# Recognition of SdhE by a helical minibinder

The target was the FAD assembly factor SdhE from Alphaproteobacteria, represented by this sequence: MDDRRKKLKFRAWRRGFREIDLILGGFADRYLAELDETSLDAFEALLDAQDQEVYEWVTEQAPAPREYDTPVLASIRAFRFELTAKSD

The starting design was a minibinder of 90 residues: MSEEDREDRRLLEEIARILEEEFGGNPEVREFARLIRRLIRDPRNLRKAYDVAAAAVLIVHAHYGADSEAARRLARLLEELMERYRRRAQ

Computed backbone of the complex, before any changes:
């Protein structure tokens, strides 16, 4: 297993006790192993950003800046949407 | 429905078609393709459909790799949609 992916998975689950742990950590558990290098860079950039801002982008409370507005962010939004849609 | 919405829907329909025809043996991919088709019936859901398409393409890459012609076509269609939304965000 790739050390980079292990560290990113650990970081995704260690954001705090906010909903963001479930979203980013759950996304990482499901998809991180198979992301190509470009997508992995995009995911790492999200983990480097401030948790409050990432939460606002994922929940669509604020638009993401262009540098974070990537297919990886879109897929994280879809992951959250699937979670909420199925809870109905 | 605007011309922008019609083109976005056309691109999303094509993504869903490829997902189901080429990768629909995977049940998760098939369900995402069907969800995209349901969402695009209403222009208010086109952005959600784009998000679902992005997730479906990641699943394809995870299970099948990114190198097949079908997988590369999906990536190009998704990139085109992303650029269209970026232009409108400005």
């Amino acid at each position: 297993m790739d050390d980079r992916r292990k560290k990113l998975k650990f970081r995704a689950w260690r954001r705090g006790f906010r909903e963001i742990d479930l979203i980013l950590g759950g996304f990482a558990d499901r998809y991180l192993a198979e992301l190509d290098e470009t997508s992995l860079d995009a995911f790492e950039a999200l983990l480097d950003a401030q948790d409050q801002e990432v939460y606002e982008w994922v929940t669509e409370q604020a638009p993401a800046p262009r540098e974070y507005d990537t297919p990886v962010l879109a897929s994280i939004r879809a992951f959250r949407f699937e979670l909420t849609a199925k809870s109905d | 429905m605007s011309e922008e919405d019609r083109e976005d829907r056309r691109l999303l329909e094509e993504i869903a078609r490829i997902l189901e025809e080429e990768f629909g043996g995977n049940p998760e991919v098939r369900e995402f393709a069907r969800l995209i088709r349901r969402l695009i019936r209403d222009p208010r859901n086109l952005r959600k459909a784009y998000d679902v398409a992005a997730a479906a393409v990641l699943i394809v890459h995870a299970h099948y790799g990114a190198d097949s012609e079908a997988a590369r076509r999906l990536a190009r269609l998704l990139e085109e949609l992303m650029e269209r939304y970026r232009r409108r965000a400005q």

The site was mostly helical. Its centre ran from P71 to F81 of the target, where the small side chains of A74, S75 and A78 lay beside the charged R77. Target residues Y31, E34 and L35 formed one flank. The binder laid its third helix, bearing D51, A54, A55 and L58, across this surface, with support from its second and fourth helices.

Nothing was measured: every structure and every effect on binding was computed. A script chose each change and applied it to the current lead, initially the starting design. A change was carried forward only if it improved on that lead.

## 1. E3A

As a variant of the starting design, E3A was predicted to be about as effective a binder. Neither glutamate nor alanine at this position in the binder's first helix made steady contact with the target. A contact elsewhere, between binder L78 and target P71, disappeared at no evident cost. The change was not kept.

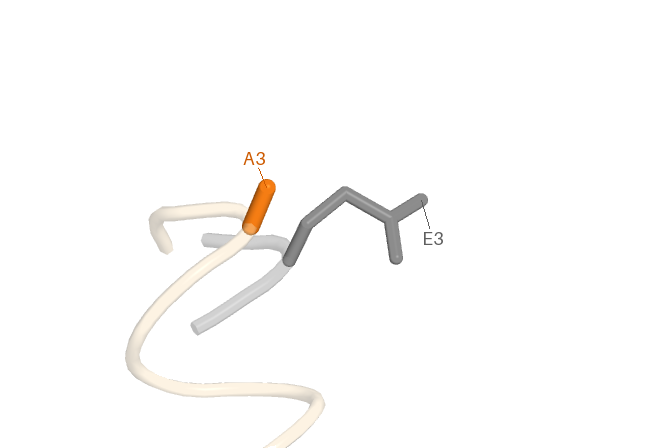
The E3A change, with the old side chain in gray and the new in orange; target residues, blue in these close-ups, are too distant to be drawn. Here and below, any dashes link polar atoms that lie close in one sampled model; the discussion ignores those that don't recur across predictions.

## 2. D51E

D51E seemed to diminish the predicted affinity. Binder D51 had rested against target A74, R77 and A78, forming a salt bridge with R77 despite the nearby negative charge of target E60. Glutamate kept the charge but added a methylene group, and the variant could not be placed reliably on the target. Side-chain length therefore appeared to matter here.

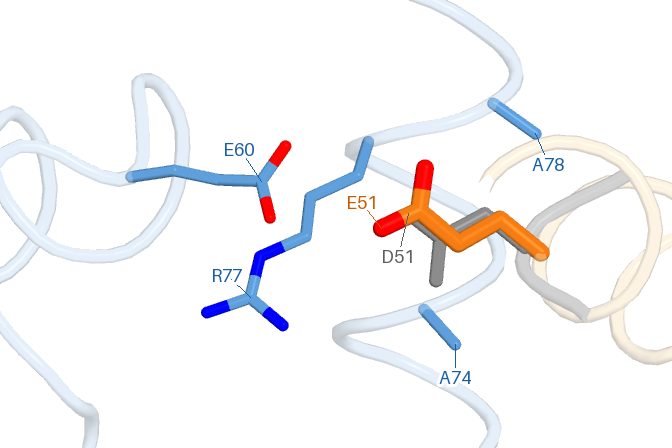
The D51E change with target E60, A74, R77 and A78.

## 3. A55G

When A55G was introduced, the modelled complex was weaker. Binder A55 had sat against target S75, whereas the glycine variant had no dependable binding arrangement. Glycine removes the methyl group and also makes a helix more flexible, and either effect could have contributed.

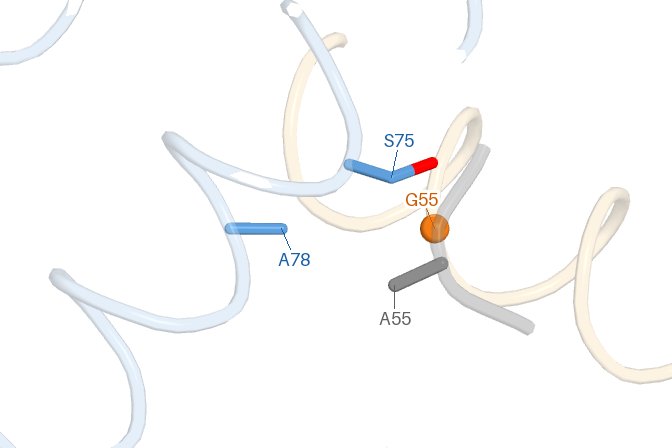
The A55G change beside target S75 and A78.

## 4. A55E

The A55E change was expected to leave the binder less able to bind SdhE. The position of the variant on the target was uncertain. A long, charged side chain probably could not be accommodated where alanine had met target S75, since it needs both room and access to water or a polar partner.

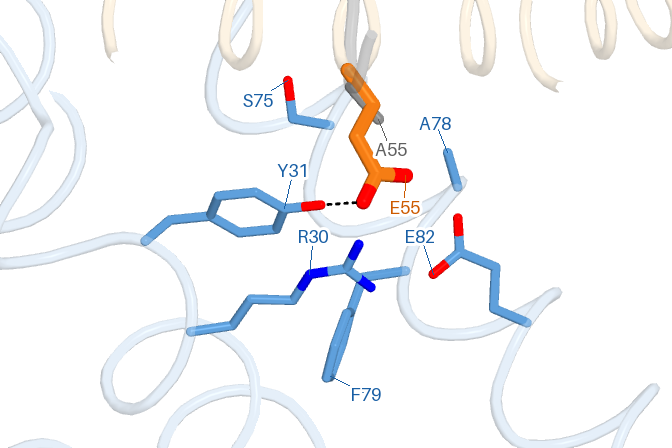
The A55E change among target R30, Y31, S75, A78, F79 and E82.

## 5. D51S

With D51S, computed binding came out weaker than for the current lead. Serine is small and polar, but it cannot reproduce the salt bridge from aspartate to target R77. That loss was a plausible cause, although no trustworthy structure of the complex emerged to support it.

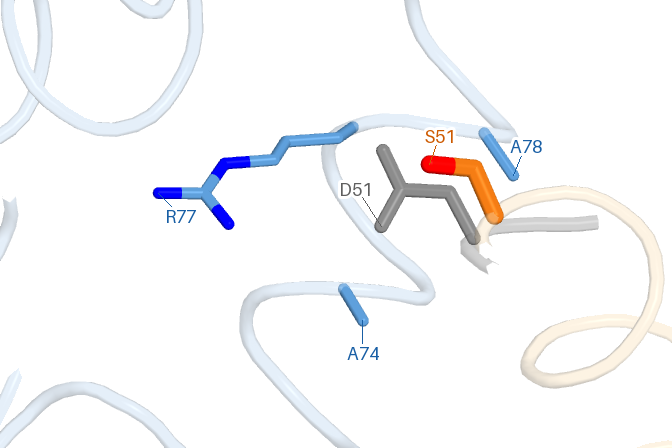
The D51S change with target A74, R77 and A78.

## 6. D51L

The D51L variant was predicted to be a weaker binder than the current lead. Leucine branches at the same carbon as aspartate and might have suited target A74 and A78, but it offered no charge to target R77. Its contacts could not be established, and the result suggested that nonpolar bulk was no substitute for the ion pair.

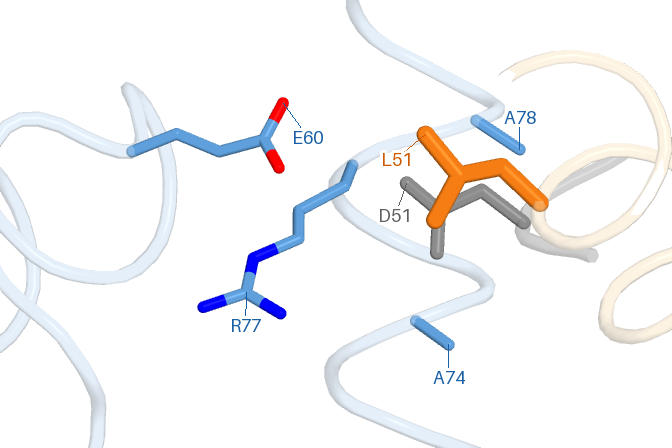
The D51L change near target E60, A74, R77 and A78.

## 7. L58R

L58R appeared to lower the computed affinity. Binder L58 had made a hydrophobic contact with target L35, and the arginine variant found no convincing placement. Confining a long, charged group in largely nonpolar surroundings was probably costly.

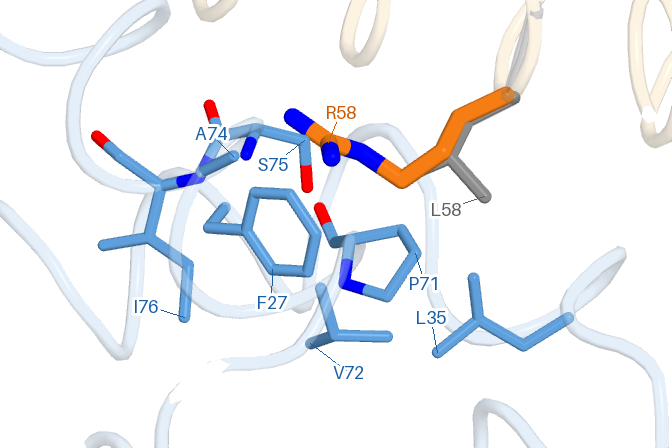
The L58R variant laid onto the earlier design's pose, with target residues including F27, L35, P71 and S75.

## 8. F32H

When F32H was introduced, the predicted complex was much tighter. F32, on the binder's second helix, had simply leaned against target E82, whereas histidine formed a hydrogen bond with it. A ring able to donate a hydrogen bond is a natural partner for a carboxylate, which may explain the gain. This variant became the current lead.

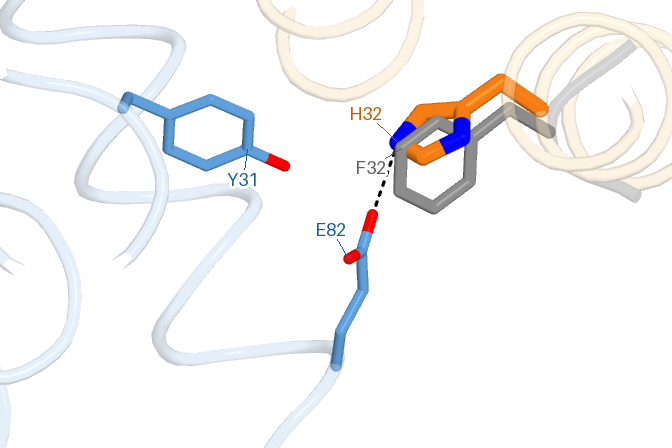
The F32H change with target Y31 and E82.

## 9. D51N

D51N was predicted to leave the new lead less able to bind the target. Asparagine preserved the contacts with target A74, R77 and A78 and removed the like-charge pairing with target E60, but it lost the salt bridge to R77. Because the two side chains are so similar in shape, the comparison suggested that attraction to R77 outweighed repulsion from E60.

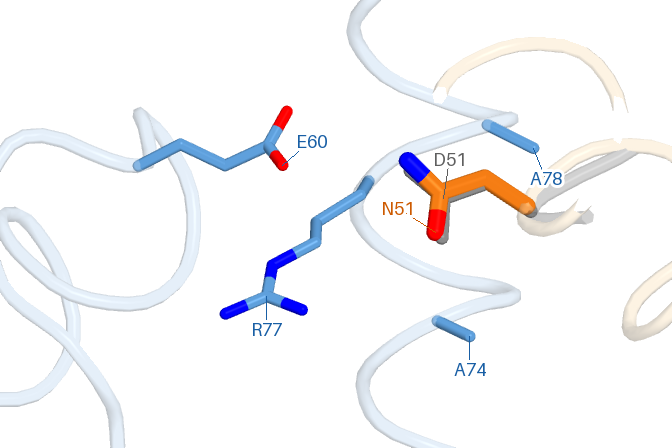
The D51N change beside target E60, A74, R77 and A78.

## 10. D51A

With D51A, modelled binding came out far weaker than for the current lead. Alanine removed the whole carboxylate that had paired with target R77, and the binding geometry became uncertain. Some of the fit against target A74 and A78 may have been lost along with the charge.

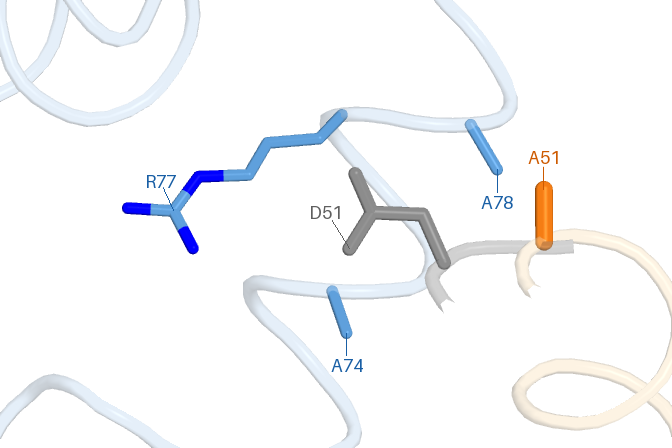
The D51A change with target A74, R77 and A78.

## 11. V52Y

As a variant of the current lead, V52Y was computed to bind about equally well. Binder V52 had only grazed target A78 and E82. Tyrosine lay against both, reached target F81 and formed a hydrogen bond with E82, while binder D51 also gained contact with F81. However, binder H32 lost its own hydrogen bond to E82, so the gains and the loss may have cancelled. Valine was retained.

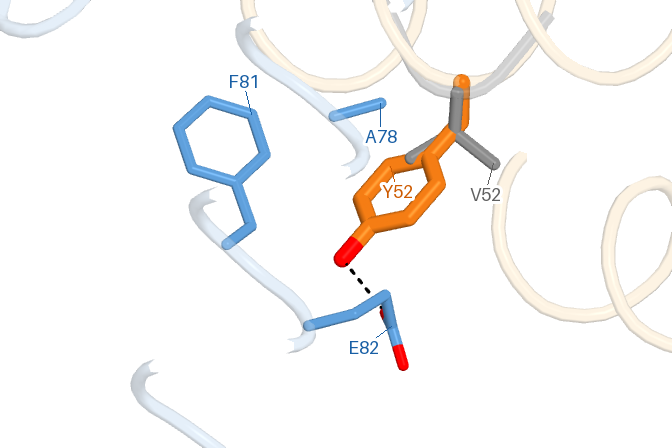
The V52Y change with target A78, F81 and E82.

## 12. L58F

L58F seemed to diminish the predicted affinity sharply. Although phenylalanine preserved the hydrophobic character of the leucine that had touched target L35, it yielded no well-defined complex. The larger, rigid ring was probably too bulky for the available space.

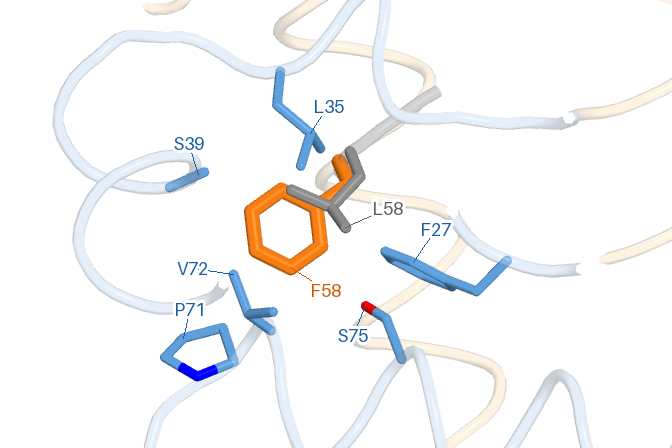
The L58F change among target F27, L35, S39, P71, V72 and S75.

## 13. A55G

When A55G was introduced into the lead carrying H32, the computed complex was much weaker. In this lead, binder A55 both touched target S75 and shared a backbone hydrogen bond with it. Glycine again left the binder without a reliable placement, consistent with a need for a small side chain that steadies the helix.

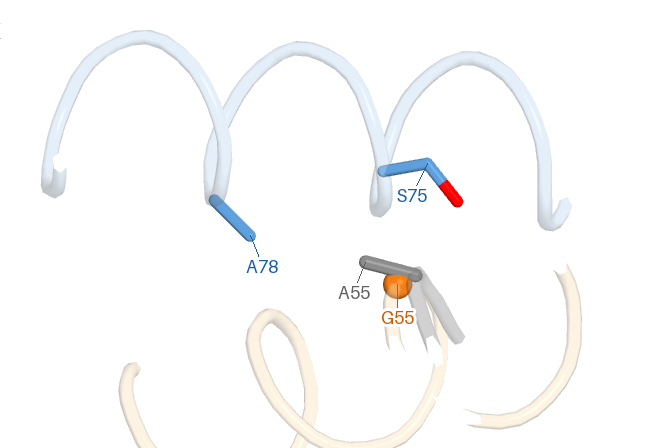
The A55G change with target S75 and A78.

## 14. L39F

The L39F change was expected to leave the binder far less able to bind SdhE. L39, on the binder's second helix, had rested against target F81. Two aromatic rings can pair favorably, but the new phenylalanine made no lasting contact with the target. The ring may have been unable to adopt leucine's position, although the lost contact alone did not clearly explain so large an effect.

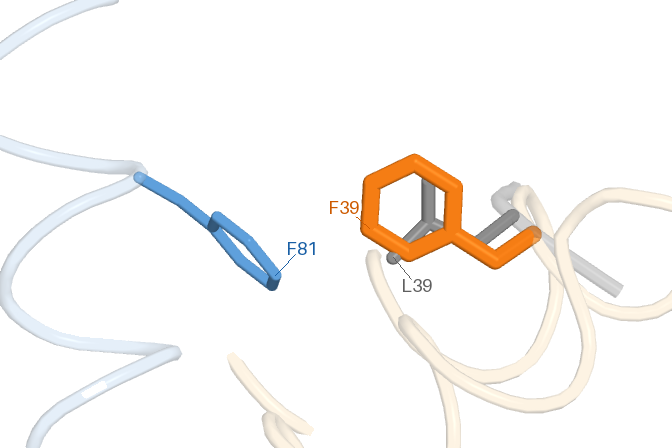
The L39F change with target F81.

## 15. A54V

With A54V, predicted binding fell far below that of the current lead. Binder A54 had fitted against target P71 and A74, with a backbone hydrogen bond to target S75. The valine variant could not be positioned with any certainty. Its two extra methyl groups probably obstructed the close approach of the helices.

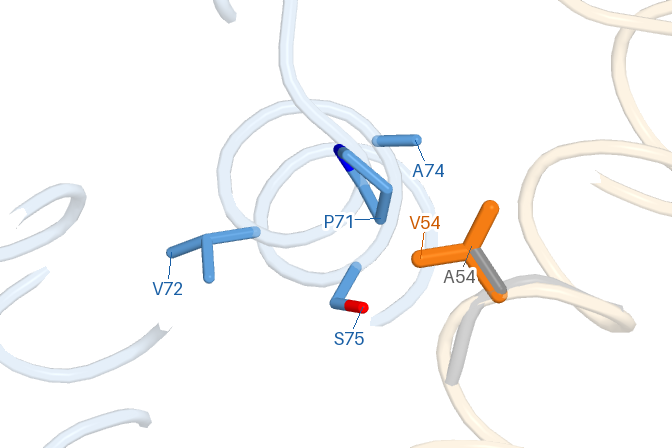
The A54V variant laid onto the earlier design's pose, with target P71, V72, A74 and S75.

## 16. L58Q

The L58Q variant was modelled as a much weaker binder than the current lead. Glutamine kept the contact with target L35 and added a hydrogen bond to target S75. Meanwhile, binder A55 lost its backbone hydrogen bond to S75, and binder R86 no longer lay against target R66. The amide may have competed for S75 while paying a penalty for leaving water.

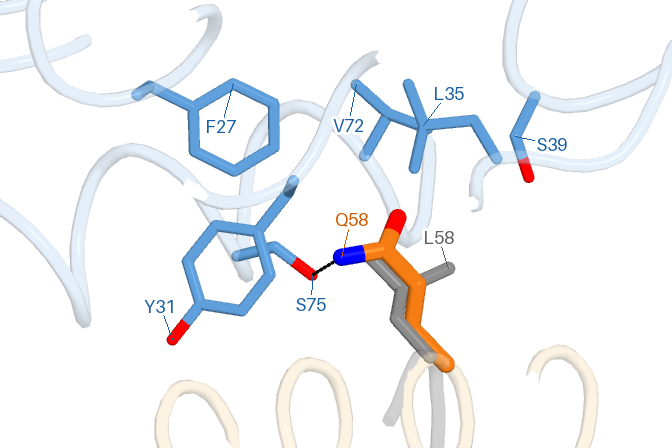
The L58Q change among target F27, Y31, L35, S39, V72 and S75.

## 17. D51S

D51S, now made alongside H32, appeared to reduce the computed affinity greatly. As before, serine could not supply the salt bridge to target R77, and no credible arrangement of the complex was found. The hydrogen bond from binder H32 to target E82 apparently had not made the aspartate dispensable.

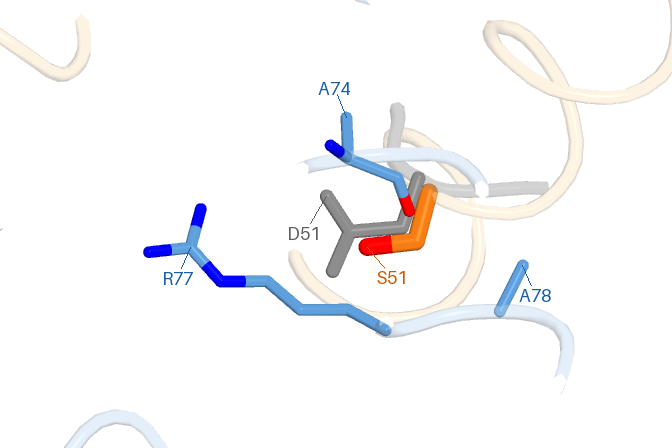
The D51S change beside target A74, R77 and A78.

## 18. H63D

When H63D was introduced, the modelled complex was far weaker. Binder H63 had made only glancing contact with target E34, too little in itself to explain the loss, and the variant's contacts were unresolved. Repulsion between the new aspartate and E34 was a likely factor, as was aspartate's poor tendency to form helices.

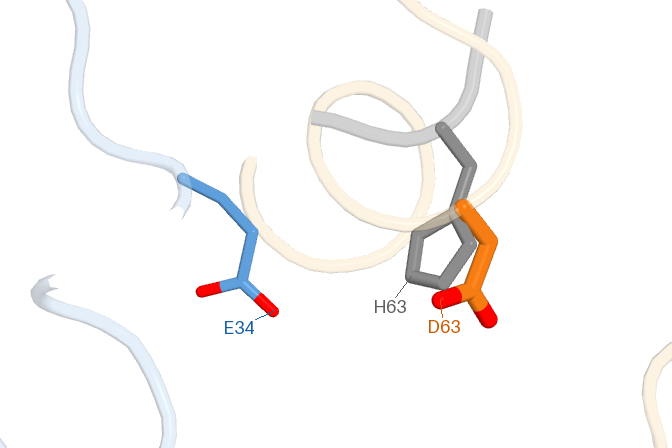
The H63D change with target E34.

## 19. L58V

L58V was predicted to leave the binder far better able to bind the target. Where leucine had touched target L35, the shorter valine met target P71. Elsewhere, binder E28 came against target Y31, binder H63 formed a hydrogen bond with target E34, and binder M82 reached target T70. The backbone hydrogen bond between binder A55 and target S75 was lost. A smaller but still nonpolar side chain may have let the whole binder settle more favorably. This variant became the current lead.

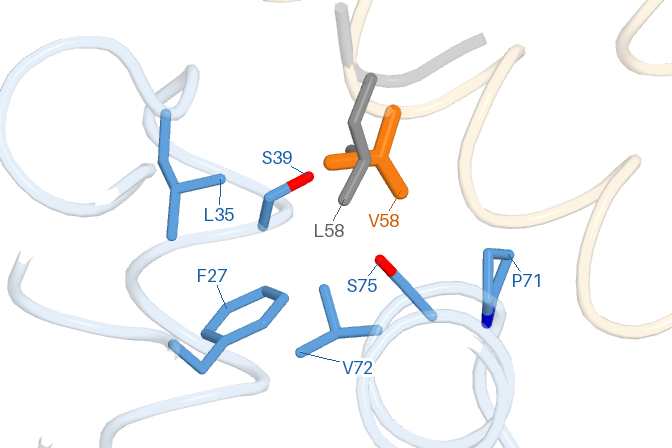
The L58V change among target F27, L35, S39, P71, V72 and S75.

## The final design

The best design combined F32H and L58V, and was predicted to bind far better than the starting design, through a confidently modelled interface. Its sequence was: MSEEDREDRRLLEEIARILEEEFGGNPEVREHARLIRRLIRDPRNLRKAYDVAAAAVVIVHAHYGADSEAARRLARLLEELMERYRRRAQ

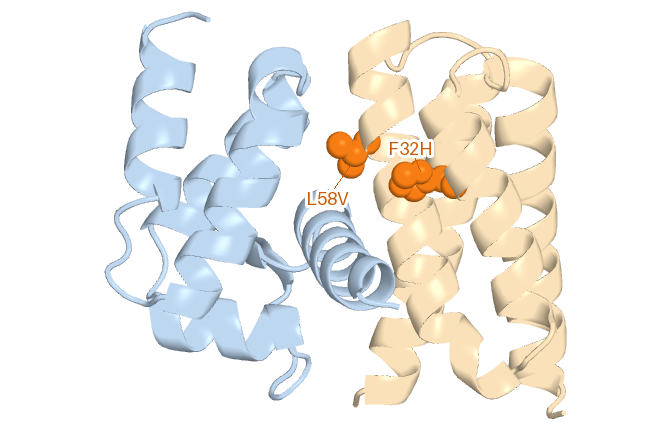
The whole final complex, with the target in pale blue, the binder in pale orange and the changed side chains, H32 and V58, as orange spheres.

## What SdhE wanted from a binder

The predictions favored a helix presenting compact side chains to the target surface around P71 and S75. Alanine was preferred to valine at binder position 54, and to both glycine and glutamate at 55. Position 58 did best with a small hydrophobic residue: valine surpassed leucine, whereas arginine, phenylalanine and glutamine all fell short of it.

Beside this core, the predictions favored aspartate at binder position 51, paired with target R77. Both its charge and its length seemed important. Histidine was preferred to phenylalanine at binder position 32, and leucine to phenylalanine at 39, although neither appeared among the final design's contacts, leaving their roles there uncertain.

The rim of the final interface joined binder E28 and I59 to target Y31, binder H63 to target E34, and binder K48 to target F81. Binder L78, M82 and R86 covered the target stretch from D69 to P71. Of these binder positions, only 63 was varied.

The predictions argued against bulky or polar side chains in the close-fitting core, glycine in the contact helix, an acid facing target E34, and any loss of the short acidic partner for target R77.